Redesigning a minibinder against a bacterial phosphoribosyl-AMP cyclohydrolase

The surface covered by this binder had two main parts: a run of strands and connecting loops near the end of the target chain, and a mostly polar patch of neighbouring loops. The target was a bacterial phosphoribosyl-AMP cyclohydrolase, an enzyme of histidine biosynthesis, and the binder had 92 residues, forming two helices joined by a long loop. All structures and outcomes here came from a model, and none was checked by experiment.

Target sequence: MILTQADFLKNLKYDEHGLIAAVVQDITNNQVLMVGYMNKEAVAKTLKGPFVTFYSRSRQKMWVKGESSGHTQEVCEIYYDCDADCLLIKAKQNVAACHVGYRSCFYRKYDFVSQLVSIVGEKLFEEEKVYSKK

Starting binder: GAARRAEIRRLLRRQRNERRNLRRYFREALEAARRREAGLPPLRPYEDPDYDHPPFNPLAGVSRPEIRALRREVMRLLREGYAARLREIRAQ

Modelled complex:
Amino acid sequence: MILTQADFLKNLKYDEHGLIAAVVQDITNNQVLMVGYMNKEAVAKTLKGPFVTFYSRSRQKMWVKGESSGHTQEVCEIYYDCDADCLLIKAKQNVAACHVGYRSCFYRKYDFVSQLVSIVGEKLFEEEKVYSKK
Amino acid sequence: GAARRAEIRRLLRRQRNERRNLRRYFREALEAARRREAGLPPLRPYEDPDYDHPPFNPLAGVSRPEIRALRREVMRLLREGYAARLREIRAQ
């Protein structure tokens, strides 16, 4: 029986690189927003909140999602799966989870009728308007 | 019947939506290629230091004529895929 935060933390199974996957879902509509990775420290920081914290393999450090941009993910609920090797985090997403402006990082859709890939979803900001100031 | 007509309407709506999304995709790809070929800086994505890698761009480095040829082929495949599905529904 899991009764404490310490039990939650010790039950998680990390991969050979010390990381666990975290699926982030929009608390308001259950849209899957992204998948990120966390080491033990990032999990602990996410549990303390208020914002989701990931671990970057390429930068070798923790990062708070949206800390510099303001496009944060405020933690509302946390689950782990039946094998305890994946987290599900329901969060209040401010603006966009995807840096190209889409609310979800899953904005490329395979269509089974056409067998083509297209772009779906609402683009919340245009890179051109943000980065092309001339 | 009514059920078949409703299925056809849904299919045609799906096709219109997908065509619109594909046209948007290629418009954005062509603009990115135009900027690259003009020596302009790429449109930078929103800078979030939290990303492990740059966004994937399947058309990075592809020339505008090549992107236009791909668009033409993709739009043909879109038409053919939906035409085939429509024929299946009408044959039921």
């Amino acid at each position: 029986m899991i009764l404490t935060q310490a039990d939650f933390l010790k039950n998680l199974k990390y991969d050979e690189h010390g990381l666990i996957a975290a699926v982030v879902q929009d608390i308001t509509n259950n849209q899957v927003l992204m998948v990120g990775y966390m080491n033990k420290e990032a999990v602990a920081k996410t549990l303390k909140g208020p914002f989701v914290t990931f671990y970057s393999r390429s930068r070798q450090k923790m990062w708070v999602k949206g800390e510099s941009s303001g496009h944060t993910q405020e933690v509302c609920e946390i689950y782990y799966d039946c094998d305890a090797d994946c987290l599900l985090i329901k969060a209040k997403q401010n603006v966009a989870a995807c840096h190209v402006g889409y609310r979800s990082c899953f904005y490329r859709k395979y269509d089974f009728v056409s067998q083509l890939v297209s772009i779906v979803g609402e683009k919340l900001f245009e890179e051109e308007k943000v980065y092309s100031k001339k | 019947g009514a059920a078949r007509r409703a299925e056809i309407r849904r299919l045609l709506r799906r096709q219109r939506n997908e065509r619109r999304n594909l046209r948007r995709y290629f418009r954005e790809a062509l603009e990115a290629a135009r900027r690259r070929e003009a020596g302009l800086p790429p449109l930078r994505p929103y800078e979030d230091p939290d990303y492990d890698h740059p966004p994937f761009n399947p058309l990075a480095g592809v020339s505008r004529p090549e992107i236009r040829a791909l668009r033409r082929e993709v739009m043909r495949l879109l038409r053919e895929g939906y035409a085939a599905r429509l024929r299946e529904i009408r044959a039921q």

At the start, the binder's helices lay along target residues D111 to I119, while its loop reached target S56, R59, G66, H99 and V100, among others. Each round applied mutations to the best design so far, called the reference, and compared the result with it. Mutations always refer to the binder.

Round 1. In terms of predicted binding, L43I+D50Y+Y82R was a step backward from the reference. Binder L43 had rested against target E128, D50 had hydrogen-bonded to the backbone of target G66, and Y82 in helix 2 had covered target V113. The variant could not be placed reliably. Trading a small acceptor for a bulky ring, or a ring for a charge, might each have hurt, but the three mutations could not be separated.

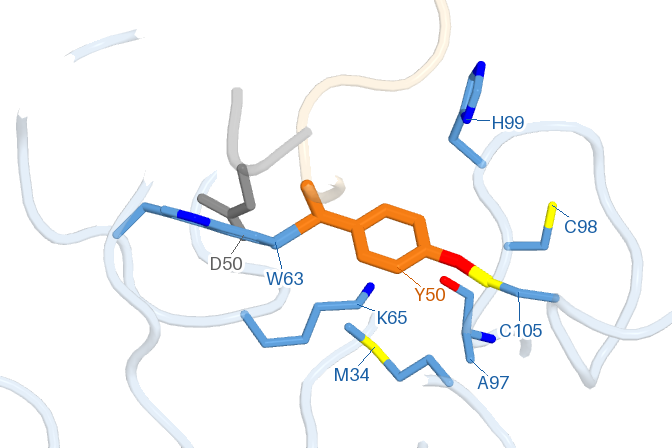
D50Y near target W63, K65 and H99, with the old side chain in gray, the new one in orange and target residues in blue. Each close-up shows one of several predicted models, with close polar atoms joined by dashes; a bond that most other predictions lack is treated as absent in the text.

Round 2. Binding-wise, the P45Q+P49M+V74E variant was predicted to be impaired. In the binder loop, P45 had touched target H99, and P49 had met target S68 while its backbone bonded to target R59. No trustworthy complex emerged. One possible cause was V74E, which put a carboxylate where helix 2 had made a hydrophobic contact with target L116.

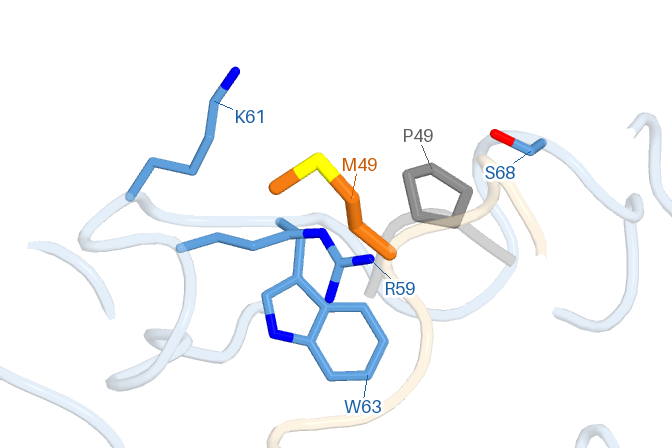
P49M beside target R59, K61, W63 and S68.

Round 3. The thing to know about P55V is that it weakened the predicted interaction with the target. Binder P55 had sat against target H99 and V100, and with valine the model found no convincing arrangement. Valine is also small and nonpolar, so the starting loop may have depended on the backbone restraint of proline.

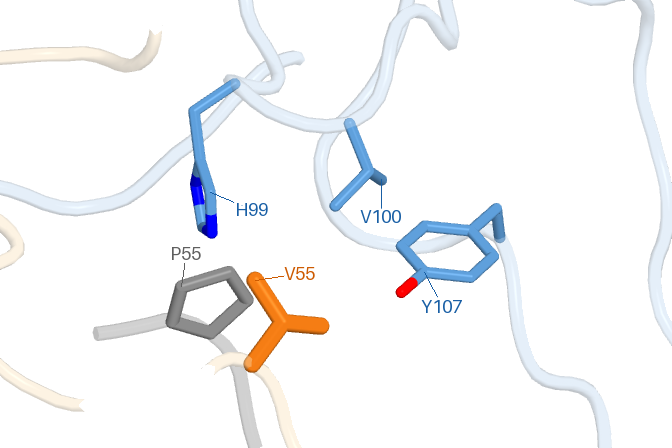
P55V with target H99, V100 and Y107.

Round 4. The binder with D48L+Y51H+Y82I was a weaker predicted hit than the reference. Binder D48 had only grazed target R59 and K65, Y51 had leaned on target H99, and Y82 on target V113. The variant's placement was uncertain. It had given up two large aromatic side chains and an acid near basic residues, any of which might have mattered.

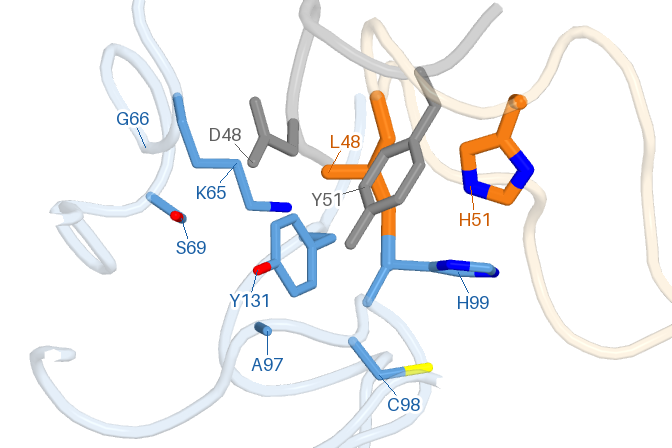
Y51H and D48L near target K65, G66, H99 and Y131.

Round 5. As a result of P55G, predicted affinity toward the target was lost. Glycine left no side chain to meet target H99 and V100, and no dependable binding mode was found. As in round 3, a looser binder loop was a plausible cause, here combined with the loss of nonpolar surface.

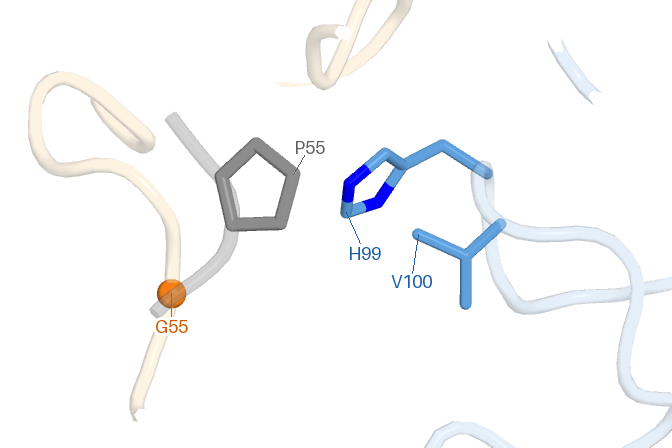
P55G next to target H99 and V100.

Round 6. The expected effect of R24I+P55G+Y82L on affinity was detrimental. Binder R24 in helix 1 had donated a hydrogen bond to the backbone of target I119, which an isoleucine side chain cannot do. The complex was again poorly defined. Since P55G had been harmful alone, this said little about R24I or about leucine facing target V113.

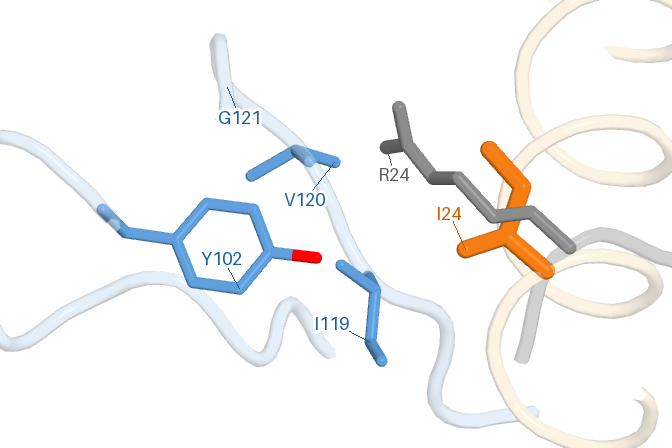
R24I near target I119, V120 and G121, with the variant laid onto the earlier design's pose.

Round 7. For predicted binding, E47P+D50Q+L77P fell short of the reference. Binder E47 had skimmed target S68, S69 and Y131, D50 had bonded to the target G66 backbone, and L77 had lain against target L116. The model could not settle on a position for the variant. Proline disrupts helical hydrogen bonding, which made L77P in helix 2 a suspect, though an unproven one.

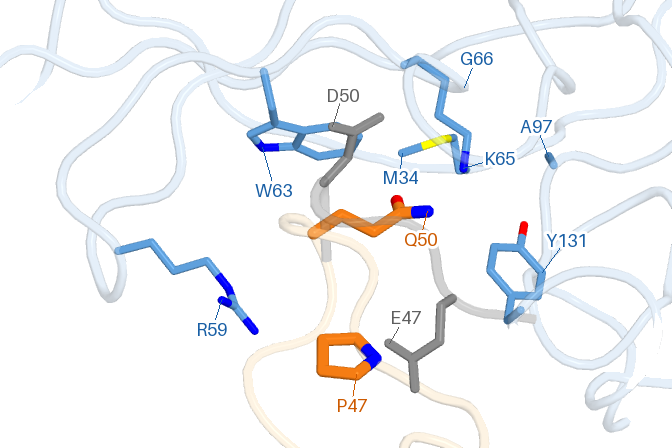
D50Q and E47P among target R59, W63, K65 and Y131.

Round 8. The D52I variant came out impaired in predicted binding. Binder D52 had nestled against target S56 and hydrogen-bonded to it, with its backbone also bonding to target S58. Isoleucine gave no credible complex. This single mutation suggested that the serine-bearing turn of the target needed a hydrogen-bonding partner.

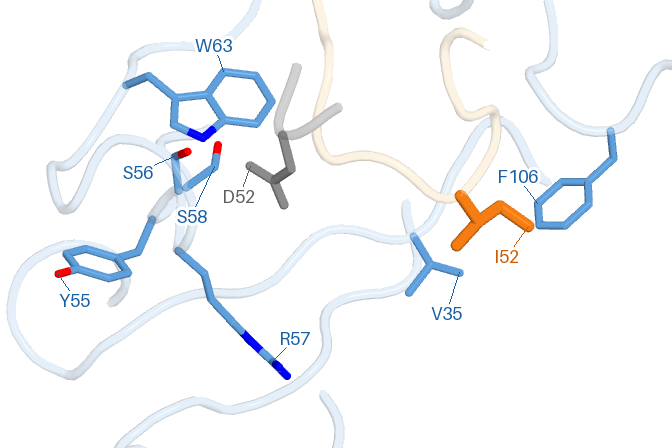
D52I by target S56, R57, S58 and W63, with the variant laid onto the earlier design's pose.

Round 9. Taken together, R14E+P45W+Y51N weakened the modelled interaction. Binder R14 in helix 1 had formed a salt bridge with target D111 and touched target V113, while P45 and Y51 had both contacted target H99. No reliable structure resulted. Reversing the charge opposite target D111 would be expected to repel, but the loop mutations could also have contributed.

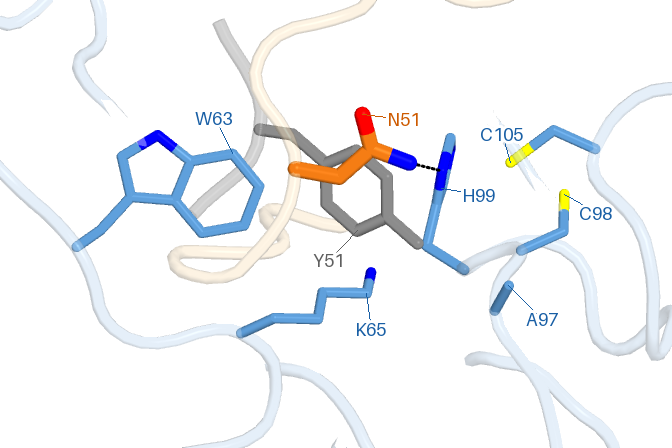
Y51N near target W63, K65, C98 and H99.

Round 10. The binder carrying L43N+P49E+G81N was a stronger predicted hit than the reference. Binder P49 had offered target S68 only surface contact, whereas E49 hydrogen-bonded to both its side chain and its backbone, and lay against target G66. In helix 2, G81 had hardly reached target V113, while N81 contacted target S114 and bonded to its backbone. Binder N43 kept only a light touch on target E128. The added polar partners probably helped, though none was tested alone. All three mutations were carried forward.

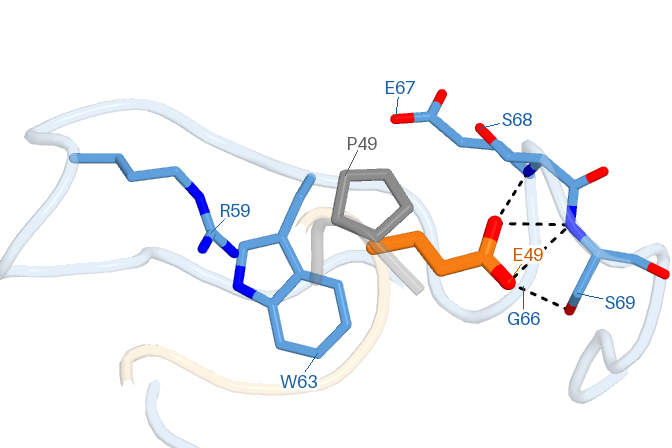
P49E with target R59, G66, S68 and S69.

Round 11. As a result of Y25N, predicted affinity was gained. Binder Y25 in helix 1 had simply rested on target I119, and N25 kept that contact while adding a hydrogen bond to the I119 backbone. An amide appeared to suit this exposed strand better than a large ring, even though binder N21 lost contact with target I119 and R24 lost a bond to target G121. The mutation was kept.

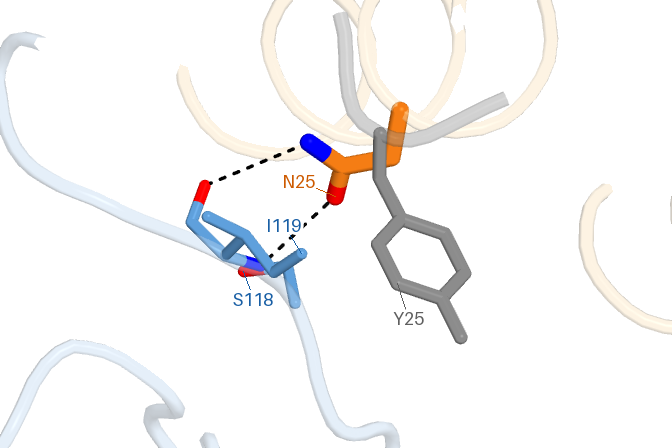
Y25N beside target S118 and I119.

Round 12. The predicted effect of P45V+E49R+P58K on affinity was detrimental. In this reference, binder E49 only brushed target R59 and S68, and P58 lay against target R108. The pose shifted, taking R49 over to target V100 and R108, while K58 found no lasting partner and V45 just reached target K123. Binder D52 lost its bond to target S56, and Y51 left target H99. Adding positive charges near target arginines may have displaced the loop.

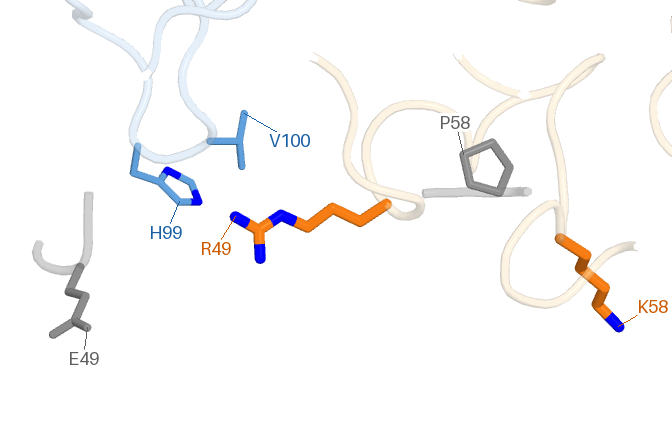
E49R and P58K near target H99 and V100, with the old binder laid onto the new pose.

Round 13. In terms of predicted binding, P41I+R44Y+F56I was an improvement over the reference. Binder R44 had had no consistent partner, but Y44 lay against target E127 and hydrogen-bonded to it, a job suited to a ring bearing a hydroxyl. Binder I41 only skimmed target E128, and I56 preserved the backbone bond that F56 had made to target R108. In helix 1, N21 also gained bonds to target S118 and I119. The set became the reference, with no single mutation shown to be responsible.

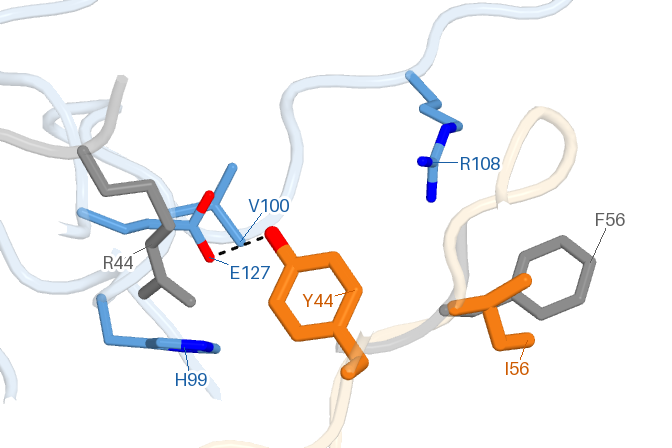
R44Y and F56I with target H99, V100, R108 and E127, the old binder laid onto the new pose.

Round 14. Binding-wise, the P45N variant was predicted to be essentially unchanged. Binder P45 had by now no stable contact. Asparagine, which has the backbone NH that proline lacks, paired backbone to backbone with target S132, and binder N43 did likewise with target K134. However, binder N21 lost its bonds to target S118 and I119, so the changes may have cancelled. The reference stayed.

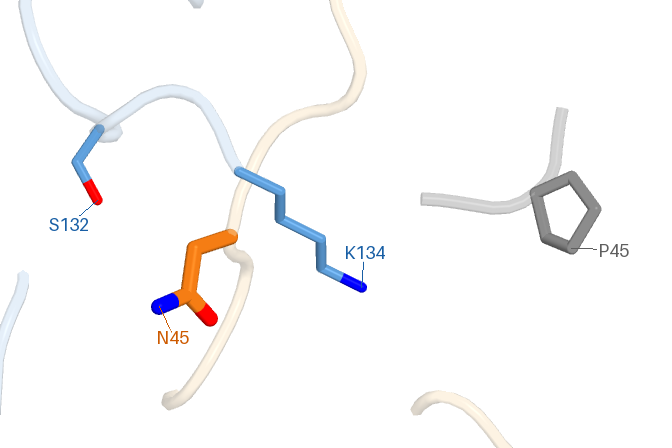
P45N near target S132 and K134, with the old binder laid onto the new pose.

Round 15. The thing to know about D52E is that it left the predicted interaction about where it was. Binder D52 had bonded to target S56 and the R57 and S58 backbone, and formed a salt bridge with R57. In a shifted pose, the longer E52 retained only the bonds to that backbone. Set beside D52I, this suggested that a carboxylate mattered more than its exact reach. Aspartate remained in the reference.

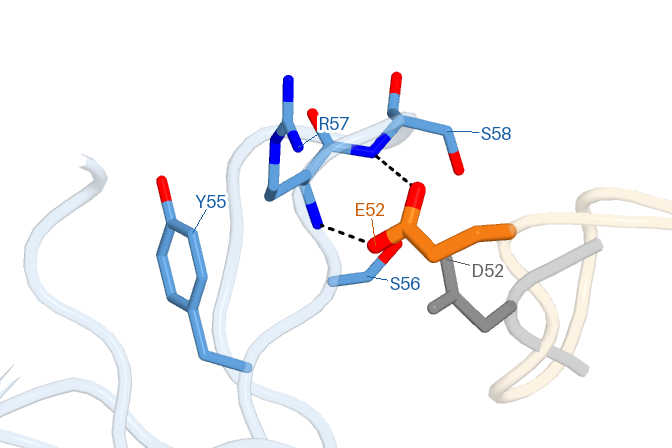
D52E with target S56, R57 and S58, the old binder laid onto the new pose.

Round 16. With P58Q+L77R+N81T, the binder was a weaker predicted hit than the reference. Binder Q58 gave up the contact that proline had with target R108. Binder T81 still touched target S114 but no longer bonded to its backbone, perhaps being too short. Binder R77 still lay against target L116, though it brought a charge to a hydrophobic spot. The blame could not be divided.

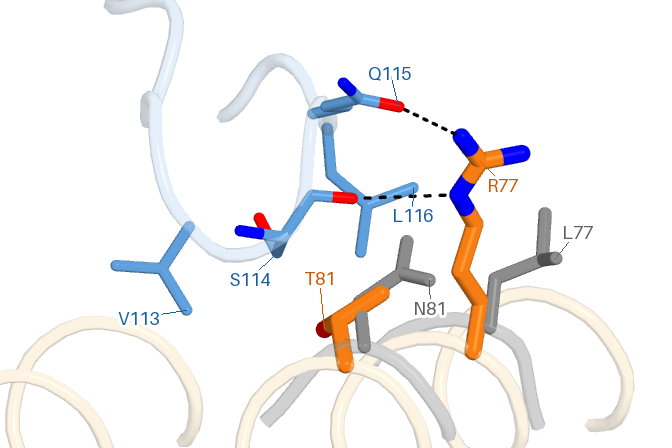
N81T and L77R along target V113, S114, Q115 and L116.

Round 17. Through E18Q+P45N+P55V, predicted affinity was gained. Binder E18 in helix 1 had held a negative charge close to target D111. Neutral Q18 removed that pairing, kept the bond to target S114 and added one to the target L116 backbone. Binder N45 again paired with target S132, and V55 occupied proline's place on target H99 and V100. Relief of repulsion was an attractive explanation, but E18Q was never isolated. P55V had been harmful in round 3, so the remodelled loop or the accompanying mutations apparently made it tolerable. All three were kept.

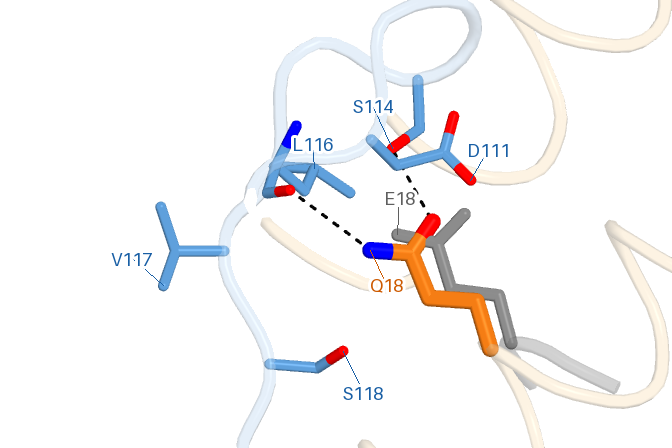
E18Q with target D111, S114, L116 and S118.

Round 18. The predicted effect of L22F+E49L+Y82H on affinity was strongly detrimental. In this reference, binder E49 formed a salt bridge with target K65 and a hydrogen bond to target Y131, neither possible for leucine. Binder Y82 bonded to target D111 while covering V113 and S114, and L22 fitted against target S118. The variant could not be positioned with confidence. Lost polar contacts or crowding by phenylalanine could have been responsible.

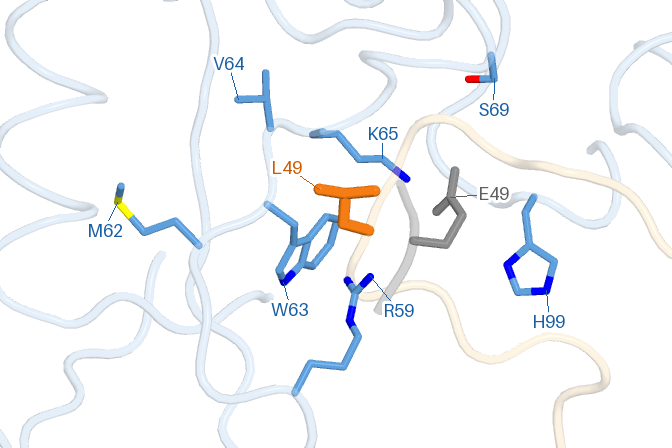
E49L near target R59, W63, K65 and H99, with the variant laid onto the earlier design's pose.

Round 19. In terms of predicted binding, D50R+V55A+R85A was a large step backward. Binder D50 had rested on target W63, but R50 made no sustained contact. Binder A55 no longer reached target H99 and V100, and A85 scarcely met target V113. Nearby, binder D48 lost its hold on target G66, E67 and S68. The alanines were probably too small, and the charge reversal may have disturbed the loop.

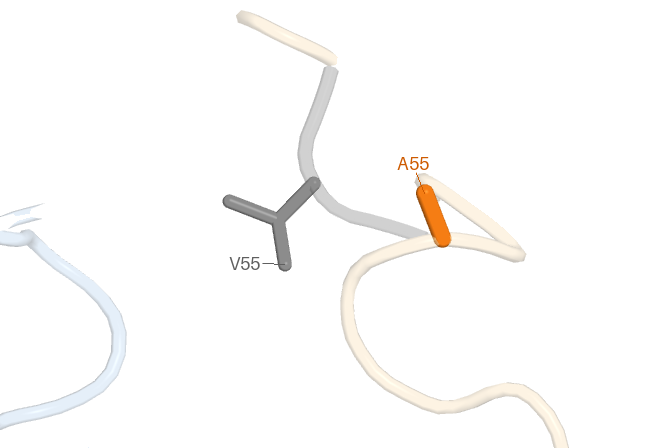
V55A, with the old binder laid onto the new pose and no target residue close enough to be drawn.

The best design overall came from round 17 and carried E18Q+Y25N+P41I+L43N+R44Y+P45N+P49E+P55V+F56I+G81N. It was predicted to bind far better than the start, with a confidently modelled interface.

Final binder: GAARRAEIRRLLRRQRNQRRNLRRNFREALEAARRREAGLIPNYNYEDEDYDHPVINPLAGVSRPEIRALRREVMRLLRENYAARLREIRAQ

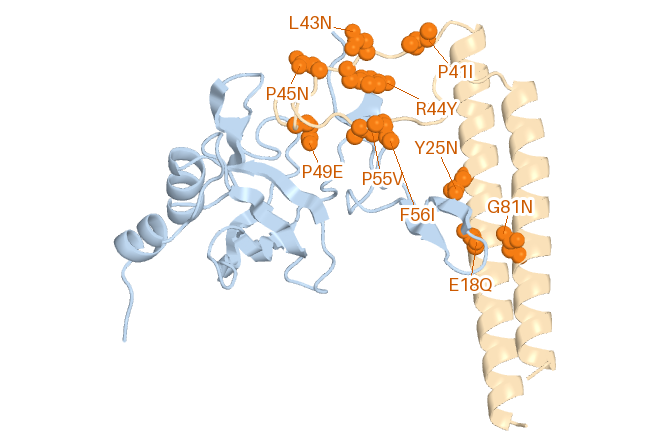
The whole final complex, with the target in pale blue, the binder in pale orange and side chains that differ from the start as orange spheres.

Along the target's D111 to I119 stretch, the predictions favored amides at binder positions 18, 25 and 81, each bonding to exposed target backbone. Only Y25N was tested alone. Around these, the best design kept R14 opposite target D111, Y82 and R85 over target V113, and the hydrophobic V74, L77 and L78 around target L116.

In the binder loop, the predictions favored acids facing the target's serines and basic residues, most clearly at 52 and, with less certainty, at 48 and 49. Position 55 suited proline or, in the later setting, valine against target H99 and V100. Binder Y44 and the backbone of N43 and N45 extended the interface to the target's tail.

They disfavored isoleucine at 52 and glycine at 55. On evidence from combined mutations only, they also argued against acids next to target D111, charges or proline facing target L116, added positive charge at 49, 50 or 58, and replacing Y82.